User: What stands out at this site is a tryptophan on the target, the YEATS domain-containing protein from Entamoeba, where a nanobody lays its longest loop. Here are the sequences, each numbered straight along its chain.
Target: MSIKITKRVLYGNESTPLKKTVSNNTHNWTLFIRPFNEEDIELFNVIDSVTFHLHESFQNPHRRVSQPPYEITEQGWGEFEAVIEISFKYNLGQITFKHFIILFNQDKTKKSAISHVCYDQFIFINPNESAVKALSTKPILPPNWKQTPKGNNLFSDEKEALKRVQTKLNATLEKLEKEYHQQLSSCSEQLITK
Starting nanobody: QVQLVESGGGSVQAGGSLRLSCAASGSIDSRYPLAWFRQAPGKGREGVAVIIFDPIYADAVKGRFTISQDNAKNTLYLQMNSLKPEDTAMYYCAAARYPRGNSPPLDPELYDYWGQGTQVTVSS
The tryptophan is W77. What surrounds it?

Advisor: Target aromatics F58, F80, F100 and F104 lie around it, with E79 and K111 adding charge. On the binder, CDR3 residues N102, S103, P105 and L110 meet W77, as does I52 from CDR2. Binder R31 forms a salt bridge with target E79, and D54 forms one with K111. All of this, structures and outcomes alike, is computed by a prediction model rather than measured, and real binding may differ.

User: Take the starting design as the reference. What does the mutation F53G do?

Advisor: In the reference, binder F53 in CDR2 packs on target P17, T26, H27, F104 and K111. With glycine, predicted affinity is lower, so the reference stays. G53 keeps only slight contact with T26, F104 and K111, and neighbouring I52 loses F104. The likely reason is the loss of hydrophobic surface.

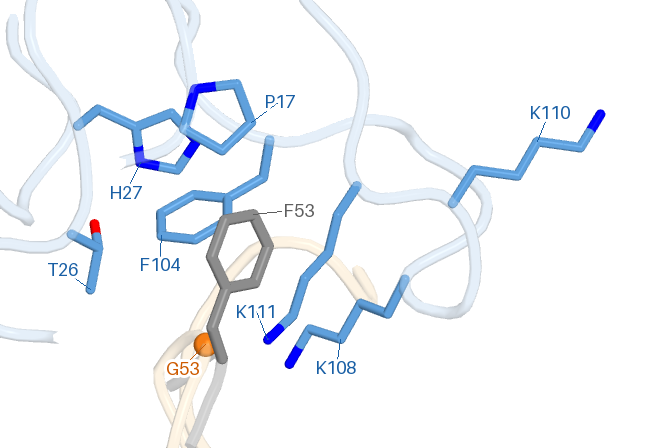
F53G in close-up, with the old side chain in gray, the new residue in orange and target residues including P17, H27, F104 and K111 in blue. Throughout, dashed lines are the polar contacts of just the one model drawn; the discussion ignores those that don't recur across predictions.

User: Next, in CDR3, P99I + P105Y?

Advisor: Binder P99 packs on target F100, while P105 packs on N24 and W77. This pair is predicted to be badly damaging, and the reference is kept. The model no longer places the binder with confidence, so no new contacts can be read. Nor can the harm be assigned to either mutation.

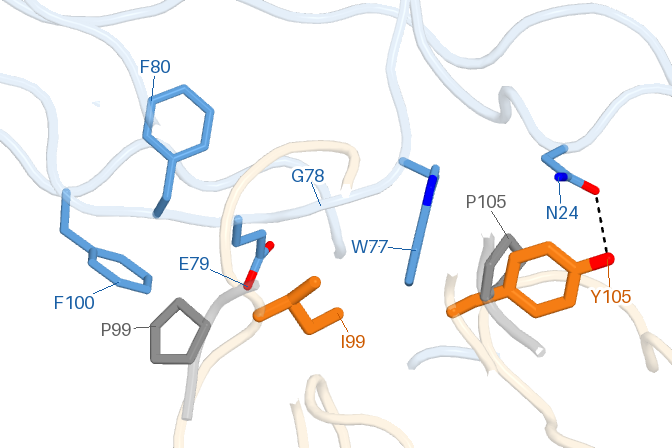
P99I + P105Y in close-up, with target residues including N24, W77 and F100.

User: And N102H + P105W?

Advisor: Binder N102 is well connected: its backbone hydrogen-bonds to target S57, its side chain bonds to the backbone of W77, and it packs on F58. P105 again covers N24 and W77. The modelled interface deteriorates sharply, leaving the reference unchanged. Without a reliable pose the contacts explain little, though larger rings at both positions may simply not fit.

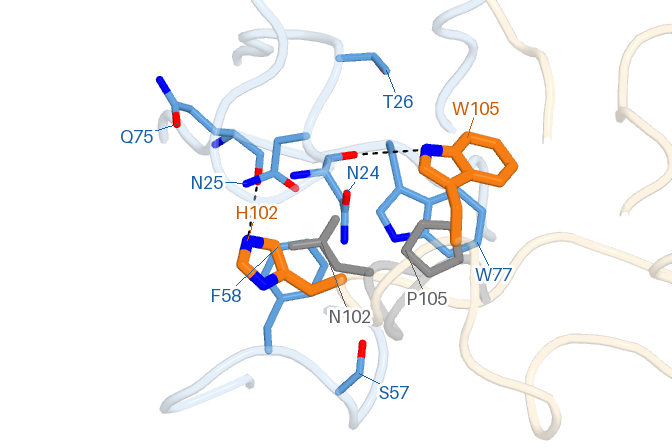
N102H + P105W in close-up, with target residues including N24, S57, F58 and W77.

User: What about a small change in CDR2, I51V?

Advisor: Binder I51 sits at the edge of the contact, just grazing target K108. The predicted affinity is essentially unchanged, and the reference carries on as before. V51 has no steady contact with the target, which fits a position that contributes little directly.

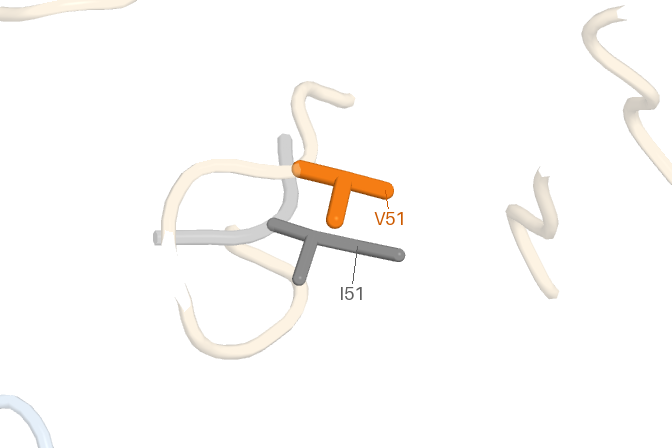
I51V in close-up, with no target residue near enough to be drawn.

User: Now D54Q + G101L, one mutation in CDR2 and one in CDR3?

Advisor: Binder D54 pairs with target K111 through a salt bridge, and G101 shares a backbone-to-backbone hydrogen bond with G78. Together the two mutations bring a large predicted loss, so neither is adopted. No trustworthy pose remains. Glutamine gives up the charge opposite K111 and leucine adds bulk, but this step cannot separate the two effects.

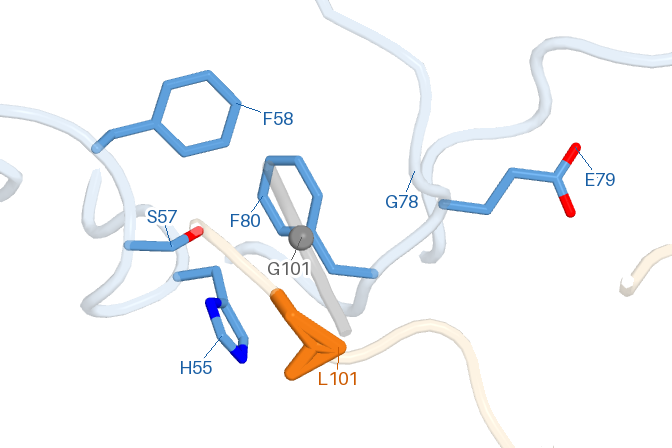
G101L from the D54Q + G101L pair, laid onto the earlier design's pose, with target residues including S57, F58, G78 and F80.

User: Then G101H by itself?

Advisor: The residue replaced is the same binder glycine, bonded through its backbone to target G78. The modelled interaction becomes far weaker, and the reference keeps its glycine. H101 has no confidently placed contacts. Glycine has no side chain, so a plausible reading is that the imidazole ring has no room here.

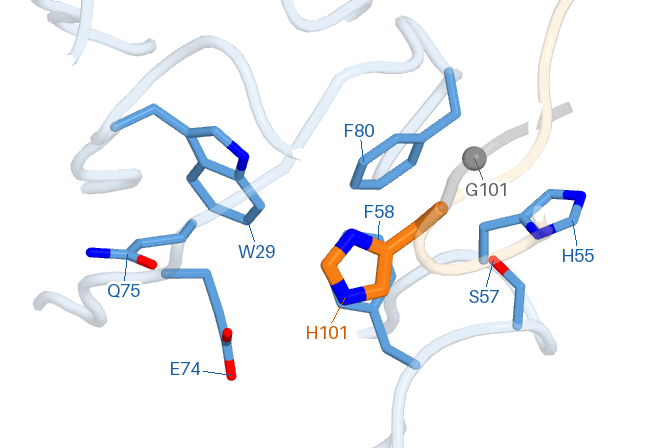
G101H laid onto the earlier design's pose, with target residues including H55, S57, F58 and F80.

User: One position along, N102D?

Advisor: That changes the binder asparagine that bonds to S57 and to the backbone of W77 and packs on F58. Although the two side chains are similar in size, the predicted loss is large and the mutation is dropped. The pose is too uncertain to show what D102 touches. The added negative charge is the likeliest culprit.

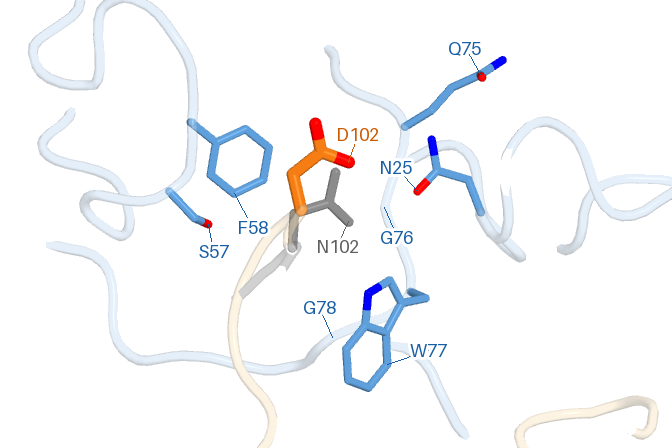
N102D in close-up, with target residues including S57, F58, G76 and W77.

User: How does I56F + P105A fare?

Advisor: Binder I56 in CDR2 packs on target N24, and P105 packs on N24 and W77. The pair is predicted to be severely damaging, and the reference stands. Oddly, the contacts look healthy: F56 reaches S23 as well as N24, while A105 still packs on N24 and W77 and adds a backbone hydrogen bond to N24. They don't explain the result, and the two mutations remain untangled.

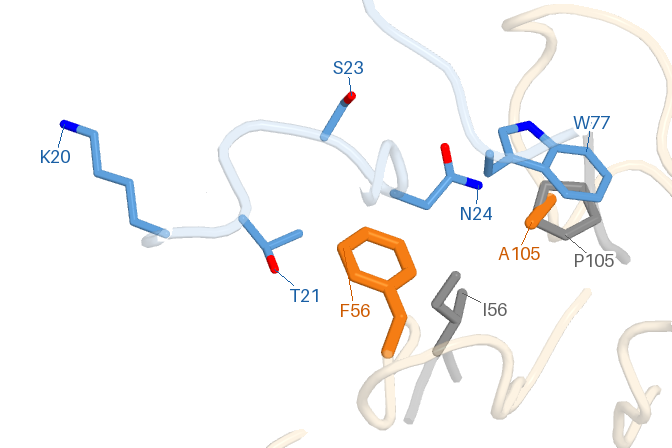
I56F + P105A in close-up, with target residues including T21, S23, N24 and W77.

User: S103A?

Advisor: Binder S103 meets target W77 through a hydrogen bond from its own backbone, not from its hydroxyl. The mutation is predicted to be tolerated, with no real change, and serine is retained. A103 keeps that backbone bond and gains another to S57, while I52 picks up one to K108. Since the backbone does the work, losing the hydroxyl probably costs little.

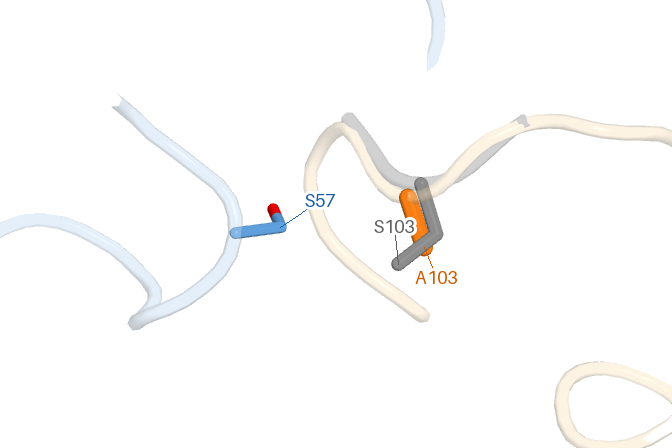
S103A in close-up, with target residue S57.

User: And I52T, back in CDR2?

Advisor: Binder I52 packs on target T26, W77 and F104. Predicted affinity hardly moves, so isoleucine remains in the reference. T52 holds on to W77 alone, and R31 loses its salt bridge with E79. In exchange, Y98 and R100 form hydrogen bonds to E79, and R100 packs on W77. These new contacts may offset the lost ones.

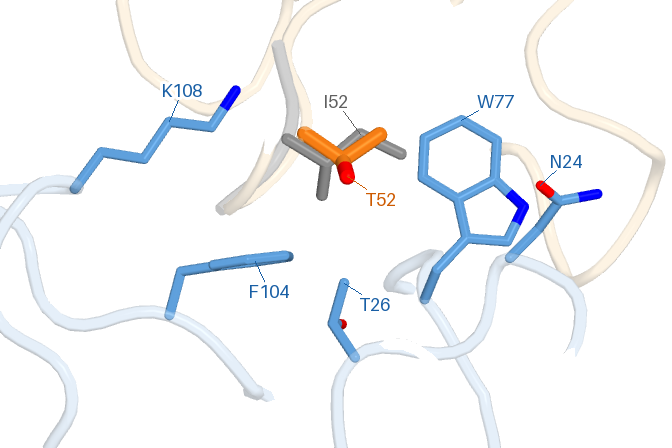
I52T in close-up, with target residues including T26, W77, F104 and K108.

User: Position 53 again, this time F53L?

Advisor: The phenylalanine there packs on target P17, T26, H27, F104 and K111. On its own, leucine leaves the modelled interface about as good as before, and the reference is not changed. L53 gives up P17 but keeps the other four, and R100 gains a backbone-to-backbone bond with E79. Leucine presumably offers enough hydrophobic surface, where glycine offers none.

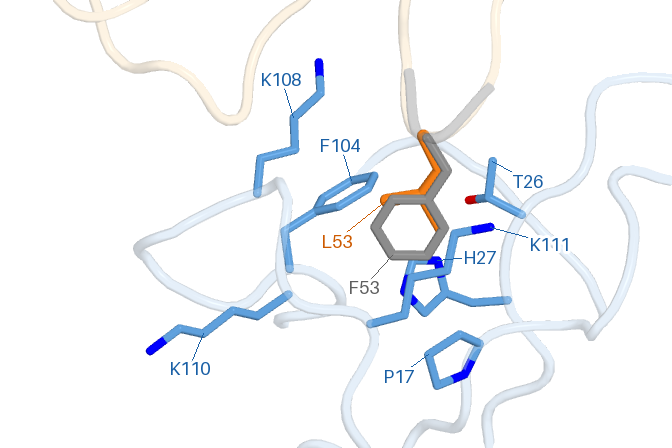
F53L in close-up, with target residues including P17, T26, H27, F104 and K111.

User: What of I52Y + D54Y?

Advisor: Binder I52 covers T26, W77 and F104, while D54 holds K111 by charge. A steep drop in predicted affinity follows, and both original residues stay. No dependable pose survives to show new contacts. The pair adds two bulky rings and removes the charge facing K111; either could matter, and this step doesn't say which.

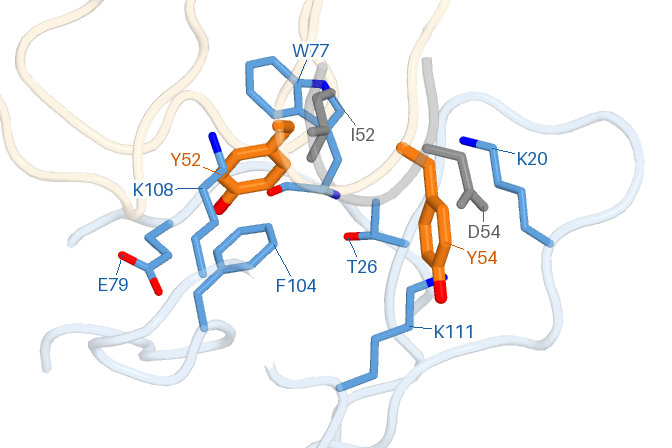
I52Y + D54Y laid onto the earlier design's pose, with target residues including T26, W77, F104 and K111.

User: G101L, now without D54Q?

Advisor: Here only the binder glycine bonded to target G78 changes. The modelled interaction is again much weaker, so the reference still has G101. No contact of L101 is placed confidently. Leucine alone is thus enough to do great harm, and as greasy leucine and polar histidine both fail, size looks like the common problem.

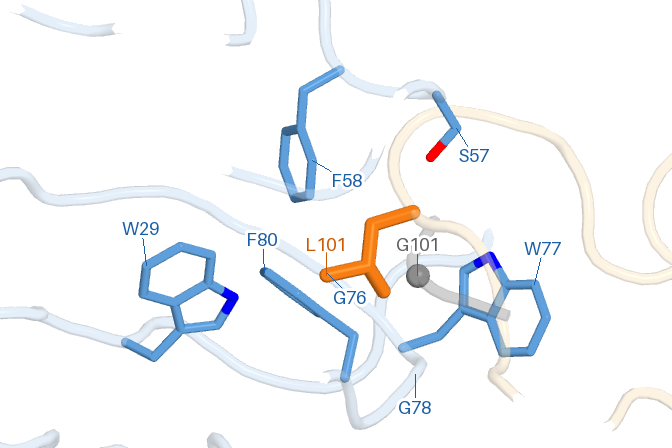
G101L in close-up, with target residues including S57, F58, W77 and G78.

User: S30W, in CDR1?

Advisor: The side chain of binder S30 hydrogen-bonds to the backbone of target Q106. Tryptophan brings no meaningful predicted gain or loss, and the reference keeps serine. W30 spreads over F104, N105, Q106, D107 and K108, so a much larger contact yields no benefit. Perhaps it only makes up for the lost hydrogen bond.

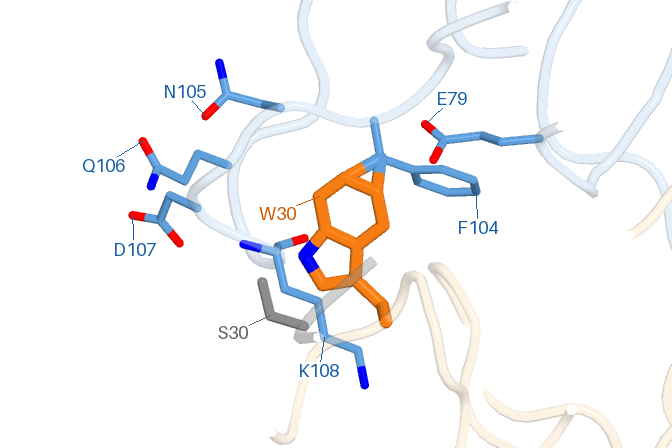
S30W in close-up, with target residues F104, N105, Q106, D107 and K108.

User: R100P, in CDR3?

Advisor: Binder R100 has only light contact with target H55, S57 and E79. Proline is predicted to be advantageous, and R100P joins the reference. P100 packs on W77 and G78, R31 gains a backbone bond to K108, and G101 gains a backbone-to-backbone bond with E79. N102 loses its side-chain bond to W77's backbone. A compact nonpolar residue probably suits this aromatic surface better than a long charged one.

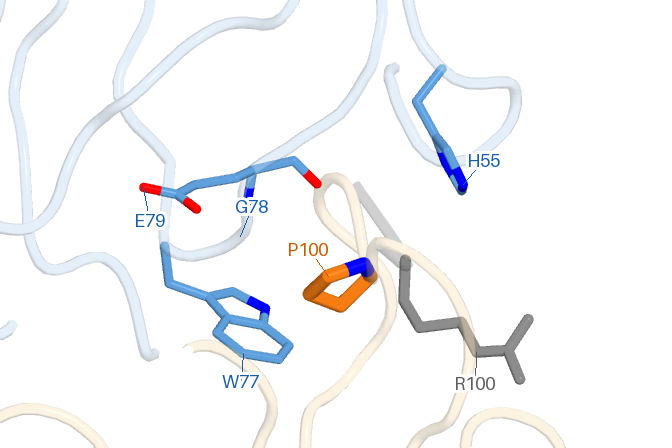
R100P in close-up, with target residues H55, W77, G78 and E79.

User: With P100 in place, what about F53L + N102T?

Advisor: Binder F53 still packs on P17, T26, H27, F104 and K111, while N102 bonds to S57 through its backbone and packs on S57 and F58. The modelled interface improves, and both mutations enter the reference. L53 keeps all but P17, and T102 now bonds to S57 through its side chain. The pose also shifts: R31 packs on E79 and I102, and Y98 on F100, while P33 loses W77 and I56 loses N24. F53L is neutral in the earlier background, but N102T is never seen alone, so the gain belongs to the pair.

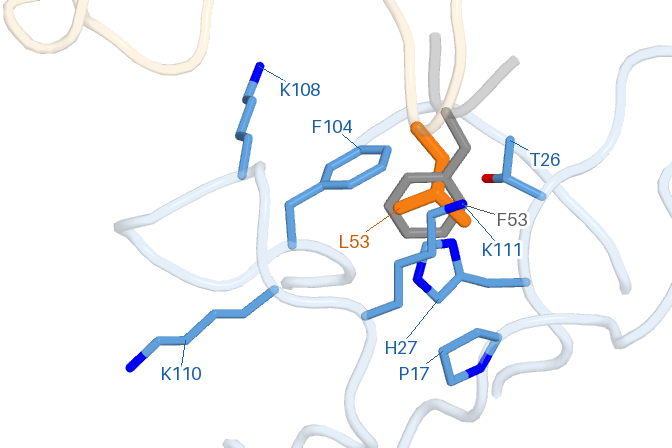
F53L from the F53L + N102T pair in close-up, with target residues including P17, T26, H27, F104 and K111.

User: And I52L + P100S on that reference?

Advisor: Binder I52 packs on T26, W77 and F104, and P100, after the shift, on H55 and F80. The pair brings a large predicted loss and is rejected. The pose is no longer reliable. Serine offers less nonpolar surface than proline, which may contribute, but the share due to I52L is unknown.

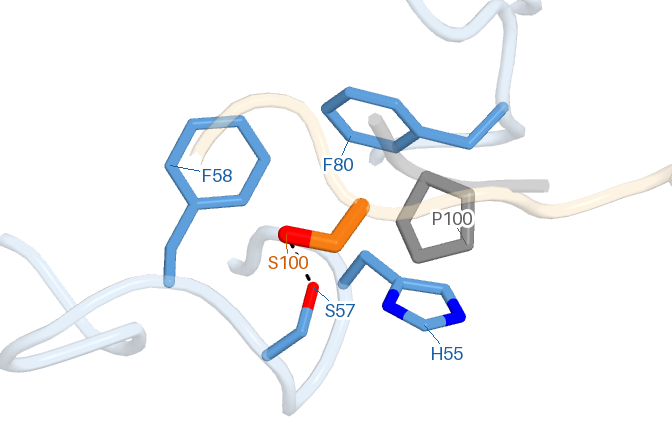
P100S from the I52L + P100S pair in close-up, with target residues H55, S57, F58 and F80.

User: So which design comes out best?

Advisor: The one carrying F53L, R100P and N102T, whose predicted affinity is far higher than the starting design's.
Final nanobody: QVQLVESGGGSVQAGGSLRLSCAASGSIDSRYPLAWFRQAPGKGREGVAVIILDPIYADAVKGRFTISQDNAKNTLYLQMNSLKPEDTAMYYCAAARYPPGTSPPLDPELYDYWGQGTQVTVSS

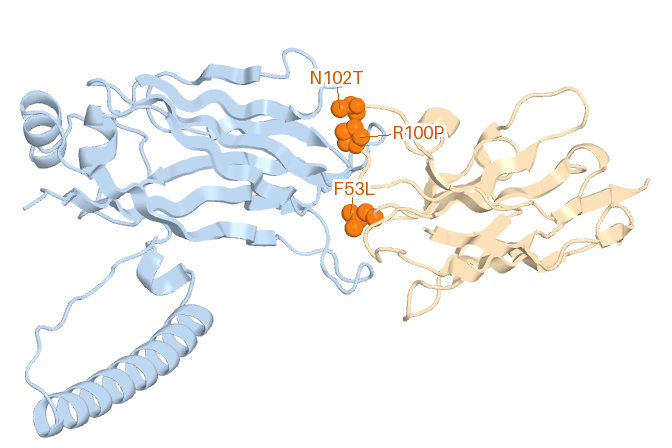
The whole final complex, with the target in pale blue, the binder in pale orange and the changed side chains as orange spheres.

User: What does this target want from a binder, then?

Advisor: The predictions favor a compact, mostly nonpolar CDR3 over W77 and its neighbours. Position 101 should stay glycine, since both larger residues tried there fail. Position 102 favors a small, uncharged polar residue beside S57 and F58: asparagine and threonine serve, aspartate does not. Proline is favored over arginine at 100. P99 and P105 are best left alone, though they are only ever changed in pairs, so their own weight is unproven. At 103 the backbone matters more than the side chain.

In CDR2, position 53 needs hydrophobic bulk against T26, H27 and F104; leucine or phenylalanine provides it, glycine doesn't. I52 tolerates threonine, while its tyrosine and leucine versions fail only alongside other mutations. Keeping D54 opposite K111 and R31 opposite E79 makes sense by charge, but neither is tested alone. Avoid bulk at 101 and negative charge at 102, and don't expect extra contact to pay by itself, as S30W shows.